# An antibody Fv against a RelE/ParE family toxin

Target, a type II toxin-antitoxin system RelE/ParE family toxin: MPNVKWTNKAQKQLRNIDSGDIEHVYEEGNALKNFPNVKKDIKALKGKGRKYRLRVGNYRLIFAWVKGDPVIIQIQAVLRRTSRTY

Starting Fv: VH: EVQLVESGAEVKKPGSSVKVSCKASGYTADVFSLHWVRQAPGQGLEWMGGILLEIALAYYAQKFQGRVTITADESTSTAYMELSSLRSEDTAVYYCARLVTGVARAFDVWGQGTTVTVSS VL: QSALTQPASVSGSLGQSVTISCTGTSSDVGDLKYVSWYQQHPGKAPNLMIYESNRGSGVSNRFSGSKSGNTASLTISGLQAEDEADYYCSSLKKKELLVFGGGTKLTVL

In silico complex, binder last:
Amino acid sequence: MPNVKWTNKAQKQLRNIDSGDIEHVYEEGNALKNFPNVKKDIKALKGKGRKYRLRVGNYRLIFAWVKGDPVIIQIQAVLRRTSRTY
Amino acid sequence: EVQLVESGAEVKKPGSSVKVSCKASGYTADVFSLHWVRQAPGQGLEWMGGILLEIALAYYAQKFQGRVTITADESTSTAYMELSSLRSEDTAVYYCARLVTGVARAFDVWGQGTTVTVSS
Amino acid sequence: QSALTQPASVSGSLGQSVTISCTGTSSDVGDLKYVSWYQQHPGKAPNLMIYESNRGSGVSNRFSGSKSGNTASLTISGLQAEDEADYYCSSLKKKELLVFGGGTKLTVL
């Protein structure tokens, strides 16, 4: 199974969201240990590498799939959803 | 099946600090955070803060920001709450508690409480 | 100072029903989210009775919770002597995890 790791940036961002959402966002990020075999709102991001976005309510978790033994799912950012449509 | 056991009672002088521990035992795989709630004599319950054990990420109620520090030892499923600059108003029972998984705002397992008395 | 207001006391007779209210008084709690109810006997830790529409582990179906607008209610039917305790509600508080109400002392007559 992949290991889920949170970067220092992601941990700082998590601390700064609404405290009432911290536990749920953390649980949803850690559930990515089953990626790609998960039923969650995930989209691949355009660009270099294996980067993805998971939606959790009003938040986006940016994560990367890092090849290894075991594979590492690295949570790189916790962002508030934008209202803009592309 | 989860039990939370807190450290023993403390008697402290104003201006000092107190550090209370909370150890989770039993099926600790479902204990990913621990929280502190205090209750002054004859008063209600007051959430102080909590910590995500695996990453040692603490967060606090605004009232206690700057005076409370919560730390963790994930290998022993133990959290520590330190309250500094104690005053007589900090005399209370300090409970640790576990948040219900999947519902972020309910505490289903509580420690027995640590009585902290602050007196001159 | 609590953003949740509860009556200081409520009483009821054995076998009757009582309802304890919990009302939000500020924008910090709004229309109440993630409402929970705790029972506390003297000298004991609180015990989770209700969280949202669920009962805590081992809690009798005599306990039920409801919410309408900014008021949540705990209803205890078939009152028993051991129901005499303090009861606290809690709700989401903006920028924090939650806030507790001031508590209600239930006396069983």
């Amino acid at each position: 199974m992949p290991n889920v790791k949170w970067t220092n940036k992601a941990q700082k961002q998590l601390r700064n969201i609404d405290s009432g959402d911290i536990e749920h966002v953390y649980e949803e990020g850690n559930a990515l240990k089953n990626f790609p075999n998960v039923k969650k709102d995930i989209k691949a991001l355009k660009g270099k590498g294996r980067k993805y976005r998971l939606r959790v309510g009003n938040y986006r978790l940016i994560f990367a799939w890092v090849k290894g033994d075991p594979v590492i799912i690295q949570i790189q950012a916790v962002l508030r959803r934008t209202s803009r449509t592309y | 099946e989860v039990q939370l056991v807190e450290s023993g009672a403390e008697v402290k002088k104003p201006g000092s600090s107190v550090k209370v521990s909370c150890k989770a035992s039993g099926y600790t795989a479902d204990v990913f955070s621990l929280h502190w709630v205090r209750q002054a004599p004859g008063q209600g319950l007051e959430w102080m803060g909590g910590i995500l054990l695996e990453i040692a990420l603490a967060y606090y109620a605004q009232k206690f920001q700057g005076r409370v520090t919560i730390t963790a030892d994930e290998s022993t499923s133990t959290a520590y709450m330190e309250l500094s600059s104690l005053r007589s108003e900090d005399t209370a029972v300090y409970y640790c508690a576990r948040l219900v998984t999947g519902v972020a705002r309910a505490f289903d397992v509580w420690g027995q409480g640590t009585t902290v008395t602050v007196s001159s | 100072q609590s953003a949740l207001t509860q009556p200081a006391s409520v009483s009821g007779s054995l076998g009757q029903s009582v309802t304890i209210s919990c009302t939000g008084t500020s924008s910090d709690v709004g229309d109440l989210k993630y409402v929970s109810w705790y029972q506390q006997h003297p000298g004991k830790a609180p015990n989770l009775m209700i969280y949202e529409s669920n009962r805590g582990s081992g809690v009798s179906n005599r306990f039920s919770g409801s919410k309408s607008g900014n008021t949540a209610s705990l209803t205890i039917s078939g009152l028993q002597a051991e129901d005499e305790a303090d009861y606290y509600c809690s709700s989401l508080k903006k920028k924090e995890l939650l806030v507790f109400g001031g508590g209600t002392k239930l006396t069983v007559l």

The site is mostly helical. Gln11, Leu14, Arg15, Ile22 and Tyr26 offer a packing surface to CDR-H2, Glu23 takes hydrogen bonds from VH, and Ser19 and Gly20 meet the CDR-L3 backbone. Binder residues are labelled VH or VL, and unlabelled residues are the target's. Numbering is sequential along each chain.

Every structure and binding outcome here is computed, with no experimental measurement behind it. Each round modifies the template, the best design so far.

## 1. VH 55 and 59

VH isoleucine 55 changes to leucine and VH tyrosine 59 to asparagine. The isoleucine rests against Gln11 and Tyr26, while the tyrosine covers Ser19 and Ile22 and hydrogen-bonds to Glu23.

Predicted binding is far weaker, and the Fv cannot be placed reliably. Losing the ring's reach is a plausible cause, but the replacements are not tested separately.

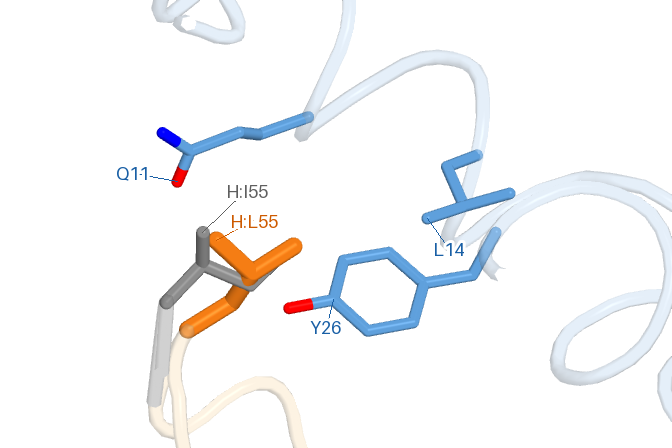
VH isoleucine 55 (gray) to leucine (orange), with target Gln11, Leu14 and Tyr26 (blue). These views use one predicted model apiece and draw its polar contacts as dashes; the text goes by what most predictions agree on, which may be fewer bonds.

## 2. VL 97

VL leucine 97, which only grazes Ser19 and Gly20, changes to alanine.

This is predicted to strengthen binding and becomes the template. Alanine makes equally little contact, but VL Leu92 now meets Gly20 and VH Tyr59 presses against Glu23, although VH Arg105 loses its salt bridge to Asp21. Less bulk probably lets neighboring residues settle closer.

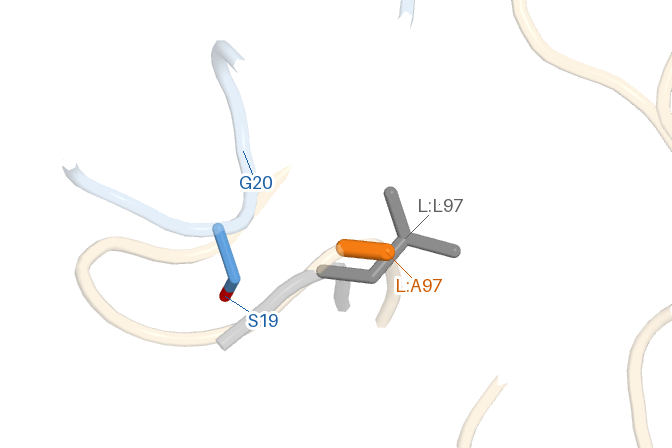
VL leucine 97 to alanine, beside Ser19 and Gly20.

## 3. VH 57 and 102

VH leucine 57 changes to aspartate and VH glycine 102 to serine. The leucine lies across Gln11, Leu14 and Arg15, and the glycine backbone hydrogen-bonds to Glu27.

The pair is computed to be strongly unfavorable, and no dependable binding geometry emerges. Burying a carboxylate against Leu14 could be costly, as could losing glycine's flexibility.

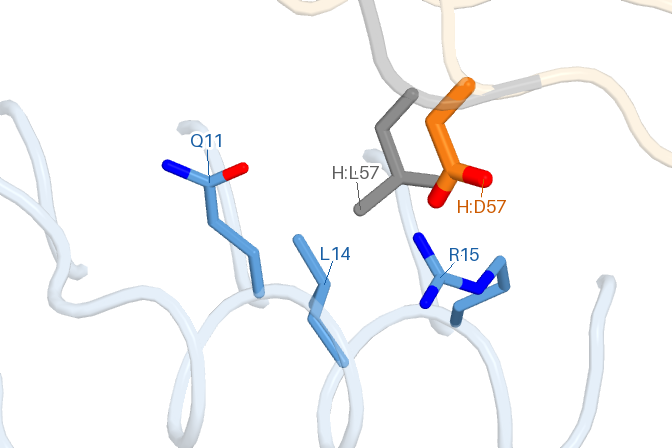
VH leucine 57 to aspartate, with Gln11, Leu14 and Arg15.

## 4. VH 56, VL 93 and VL 96

VH alanine 56 changes to serine, VL lysine 93 to alanine and VL glutamate 96 to aspartate. The original alanine brushes Arg15, the lysine has no stable contact, and the glutamate backbone hydrogen-bonds to Ser19 and Gly20.

The predicted effect is positive, and all three enter the template. The new residues make little or no contact, but VL Lys94 now bonds backbone to backbone with Ser19 and Gly20. This suggests a better-seated loop, with no single replacement identifiable as the cause.

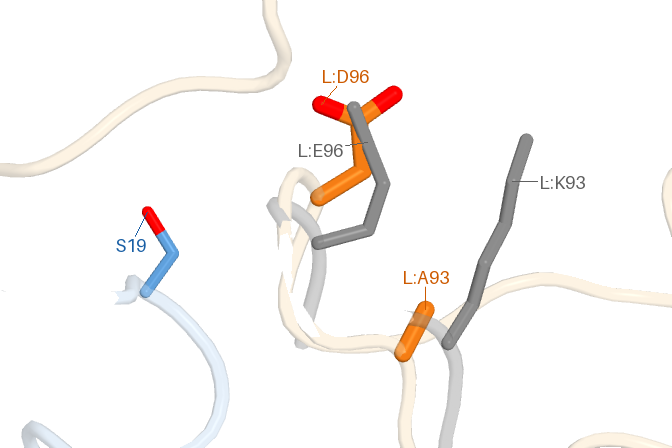
VL glutamate 96 to aspartate and VL lysine 93 to alanine, with Ser19.

## 5. VH 52 and 57

VH leucine 52, against Glu23 and Tyr26, changes to isoleucine. VH leucine 57, against Gln11, Leu14 and Arg15, changes to phenylalanine.

The variant is expected to be a weaker binder. Both positions keep their partners and the ring also reaches Ile22, but VH Leu99 leaves Glu23. Isoleucine's branch near the backbone may disturb that packing, though its effect is not isolated.

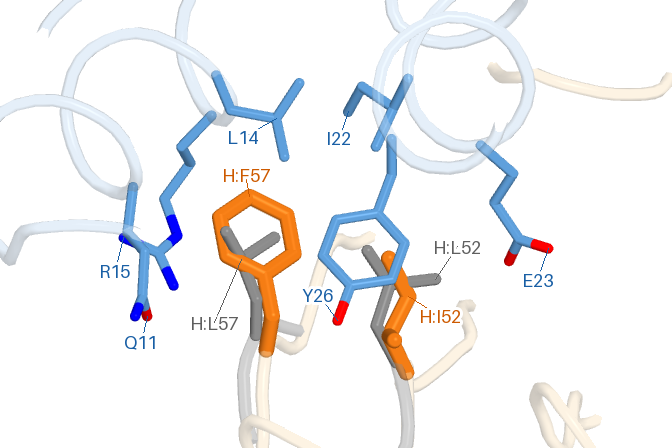
VH leucine 52 to isoleucine and VH leucine 57 to phenylalanine, with Leu14, Ile22, Glu23 and Tyr26.

## 6. VH 55 and VL 92

VH isoleucine 55, touching Gln11 and Tyr26, changes to tyrosine. VL leucine 92, touching Gly20, changes to threonine.

Together they are predicted to weaken binding. The tyrosine reaches Trp6 and hydrogen-bonds to its backbone but abandons Tyr26. The threonine scarcely meets Gly20, and VH Leu57 loses Leu14. The added reach apparently fails to repay the lost packing.

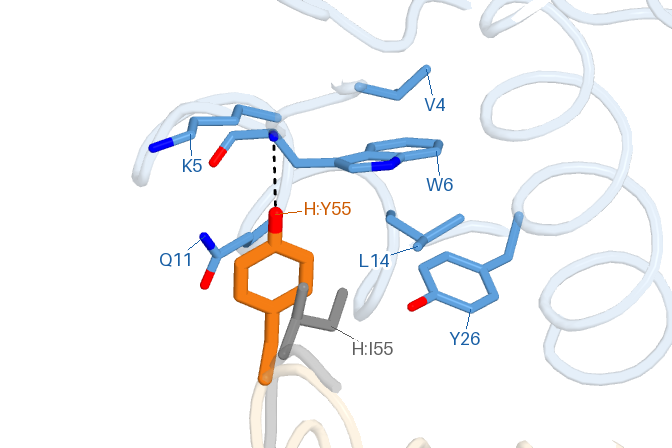
VH isoleucine 55 to tyrosine, with Trp6, Gln11, Leu14 and Tyr26.

## 7. VH 105

VH arginine 105, which forms a salt bridge with Glu27 in the template, changes to tyrosine.

Predicted binding is about the same, so the template stays. The tyrosine finds no lasting partner, and VH Glu54 loses its hydrogen bond to Tyr26. New packing by VH His35 and VH Ala104 around Glu23 may offset the losses.

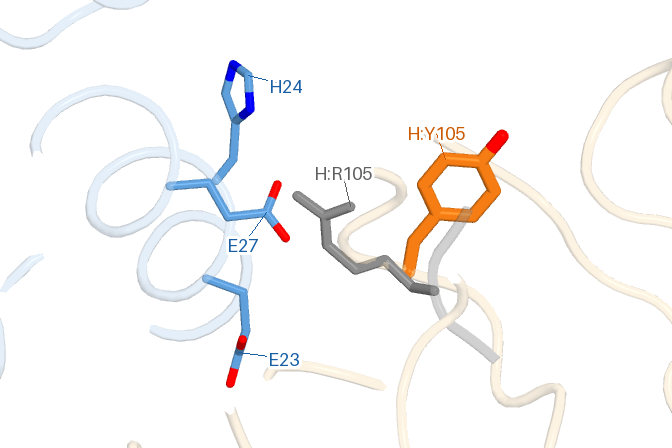
VH arginine 105 to tyrosine, with Glu23, His24 and Glu27.

## 8. VH 58

VH alanine 58, in marginal contact with Arg15, changes to aspartate.

The predicted effect is neutral, and the replacement is not kept. Aspartate gains a salt bridge and a backbone hydrogen bond to Arg15. The cost of stripping water from the charges may cancel their attraction.

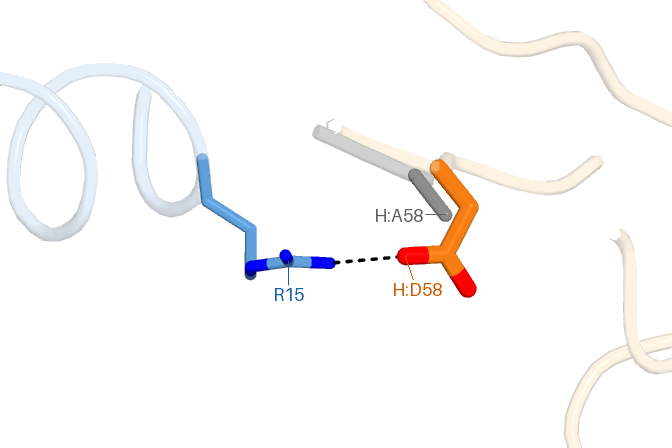
VH alanine 58 to aspartate, beside Arg15.

## 9. VH 54 and 102

VH glutamate 54 changes to tyrosine and VH glycine 102 to arginine. The glutamate hydrogen-bonds to Tyr26, and the glycine backbone to Glu27.

The combination is computed to be unfavorable. Both new residues merely skim those partners, so bulk seems a poor substitute for the polar contacts. Their separate shares are unknown.

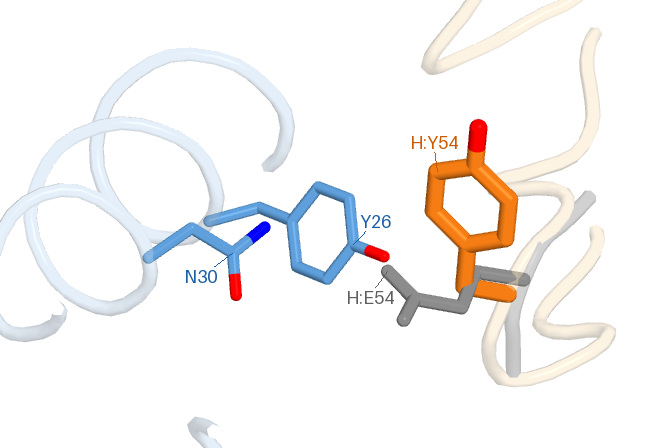
VH glutamate 54 to tyrosine, with Tyr26 and Asn30.

## 10. VH 52

VH leucine 52, seated against Glu23 and Tyr26, changes to methionine.

Predicted binding is weaker. Methionine adds contact with Ile22, yet VH Leu99 loses Glu23, as in round 5. Leucine's particular shape probably fits this space better than other side chains of similar size.

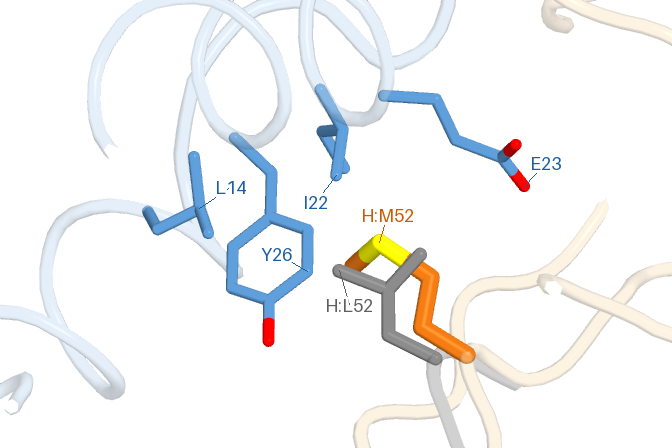
VH leucine 52 to methionine, with Leu14, Ile22, Glu23 and Tyr26.

## 11. VH 54

VH glutamate 54, hydrogen-bonded to Tyr26, changes to leucine.

The predicted effect is negative. Leucine cannot form that bond and hardly reaches Tyr26. Since round 7 loses the bond without a net penalty, glutamate's charge or polarity may matter beyond this contact.

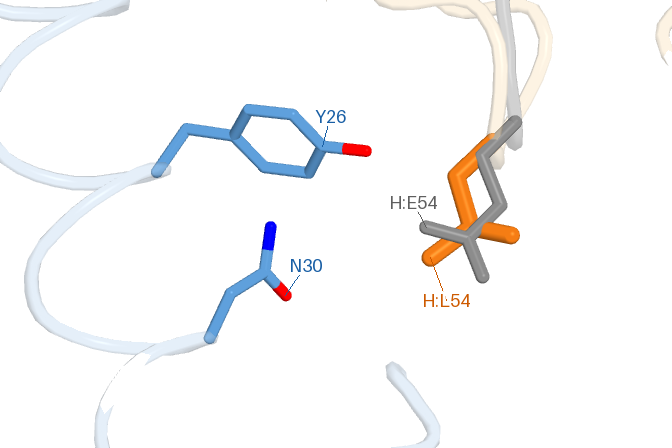
VH glutamate 54 to leucine, with Tyr26 and Asn30.

## 12. VH 105

VH arginine 105, paired with Glu27, changes to asparagine.

Predicted binding is essentially unchanged, and the template is retained. Asparagine, like tyrosine, makes no persistent contact, which suggests that the salt bridge contributes little overall.

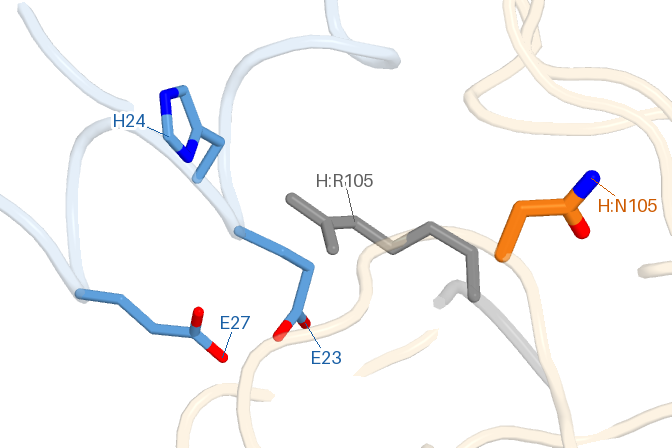
VH arginine 105 to asparagine, with Glu23, His24 and Glu27.

## 13. VH 55 and 59

VH isoleucine 55, against Gln11 and Tyr26, changes to valine. VH tyrosine 59, which contacts Ser19, Ile22 and Glu23 and hydrogen-bonds to the last, changes to phenylalanine.

This design is expected to be a much weaker binder. Valine loses Gln11, while phenylalanine loses Ser19 and the bond to Glu23. Depriving a partly buried carboxylate of a hydroxyl partner is probably costly, though the shorter valine may contribute.

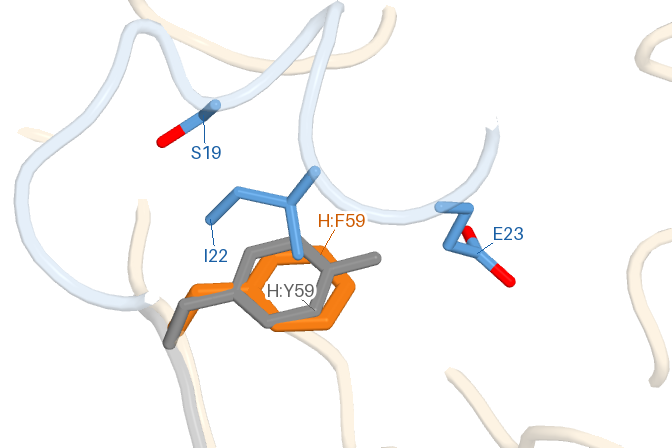
VH tyrosine 59 to phenylalanine, with Ser19, Ile22 and Glu23.

## 14. VH 57, 59 and 105

In VH, leucine 57 changes to isoleucine, tyrosine 59 to valine and arginine 105 to asparagine. The leucine touches Gln11, Leu14 and Arg15; the tyrosine Ser19, Ile22 and Glu23; and the arginine Glu27.

The set is predicted to weaken binding greatly. Isoleucine loses Gln11, valine retains only Ile22, and asparagine has no stable partner. Because the asparagine alone is neutral, the CDR-H2 replacements are the likelier cause.

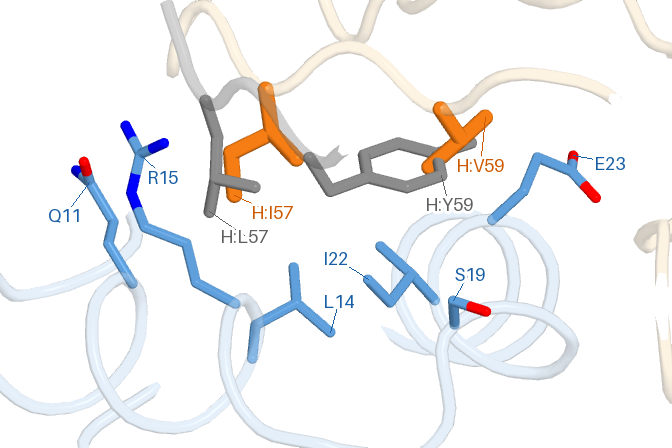
VH leucine 57 to isoleucine and VH tyrosine 59 to valine, with Gln11, Leu14, Ile22 and Glu23.

## 15. VH 57 and 105

VH leucine 57, lying on Gln11, Leu14 and Arg15, changes to phenylalanine. VH arginine 105, bridged to Glu27, changes to tyrosine.

Predicted binding is stronger, and both join the template. Phenylalanine keeps leucine's partners and adds Ile22, while the tyrosine remains unengaged. The VH Ala58 backbone bonds to Arg15, and VH His35 and VH Ala104 close against Glu23. Round 7 differs only in lacking the phenylalanine, so the gain in this setting probably comes from that ring's broader coverage.

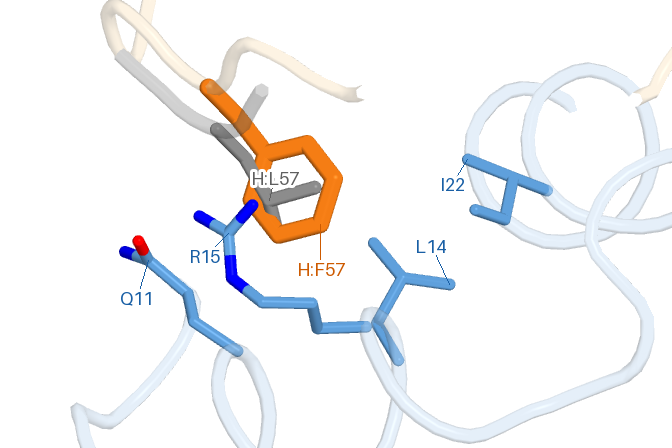
VH leucine 57 to phenylalanine, with Gln11, Leu14, Arg15 and Ile22.

## 16. VH 57, VH 102 and VL 97

VH phenylalanine 57 changes to leucine, VH glycine 102 to serine and VL alanine 97 to leucine. The ring spans Gln11, Leu14, Arg15 and Ile22, and the glycine brushes Glu27. The alanine touches Ser19 and hydrogen-bonds to it through its backbone.

The predicted effect is strongly negative. VH Leu57 misses Ile22 and VL Leu97 loses the hold on Ser19, which plausibly explains part of the decline. The serine still only brushes Glu27.

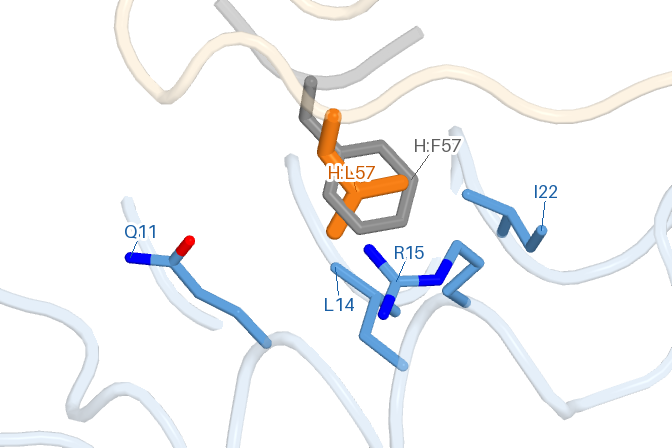
VH phenylalanine 57 to leucine, with Gln11, Leu14, Arg15 and Ile22.

## 17. VH 57 and VL 97

VH phenylalanine 57, on Gln11, Leu14, Arg15 and Ile22, and VL alanine 97, on Ser19, each change to leucine, this time keeping VH Gly102.

Predicted binding is weaker, probably because the Ile22 and Ser19 contacts again suffer. The larger drop in round 16 points to an added cost from VH Ser102. Its direct contacts do not explain this, but the loop may need glycine's conformational freedom.

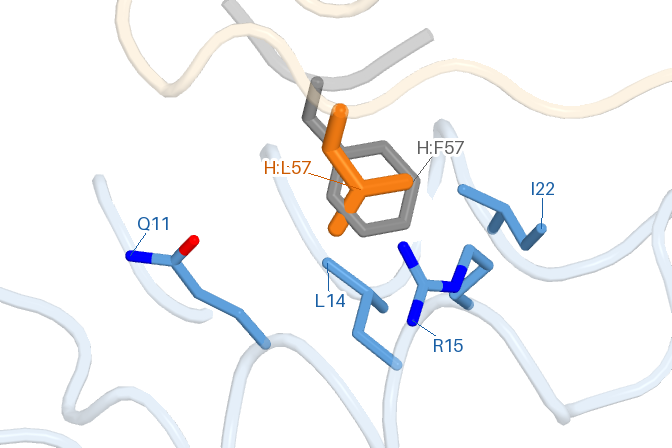
VH phenylalanine 57 to leucine, beside Gln11, Leu14, Arg15 and Ile22.

## The resulting design and what the site favors

The best design comes from round 15 and is expected to be a much stronger binder than the starting Fv, with a confidently modelled interface. It carries Ser56, Phe57 and Tyr105 in VH, and Ala93, Asp96 and Ala97 in VL.

Final Fv: VH: EVQLVESGAEVKKPGSSVKVSCKASGYTADVFSLHWVRQAPGQGLEWMGGILLEISFAYYAQKFQGRVTITADESTSTAYMELSSLRSEDTAVYYCARLVTGVAYAFDVWGQGTTVTVSS VL: QSALTQPASVSGSLGQSVTISCTGTSSDVGDLKYVSWYQQHPGKAPNLMIYESNRGSGVSNRFSGSKSGNTASLTISGLQAEDEADYYCSSLAKKDALVFGGGTKLTVL

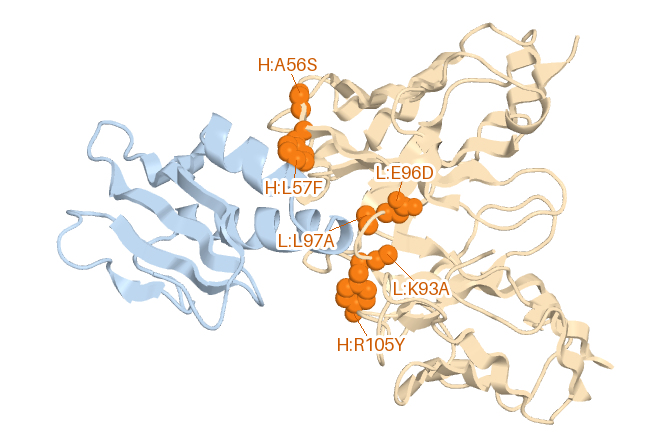
The final complex, with the target pale blue, the binder pale orange and side chains that differ from the start as orange spheres.

The predictions favor surrounding Glu23 with hydrogen-bond donors (VH Ser33, His35 and Tyr59) and nonpolar packing (VH Leu99 and Ala104). On the adjoining surface they favor closely fitted hydrophobic side chains: VH Leu52 and Ile55 against Tyr26, and an aromatic ring at VH 57 reaching from Gln11 to Ile22. At Ser19 and Gly20 they favor hydrogen bonds from the CDR-L3 backbone, with a small residue at VL 97.

Salt bridges from VH 58 or 105 bring little predicted benefit. The models disfavor reshaping VH Leu52, making VH Glu54 hydrophobic and giving VH Gly102 a side chain. Every variant lacking VH Tyr59 is predicted to bind far more weakly, although each also carries other replacements.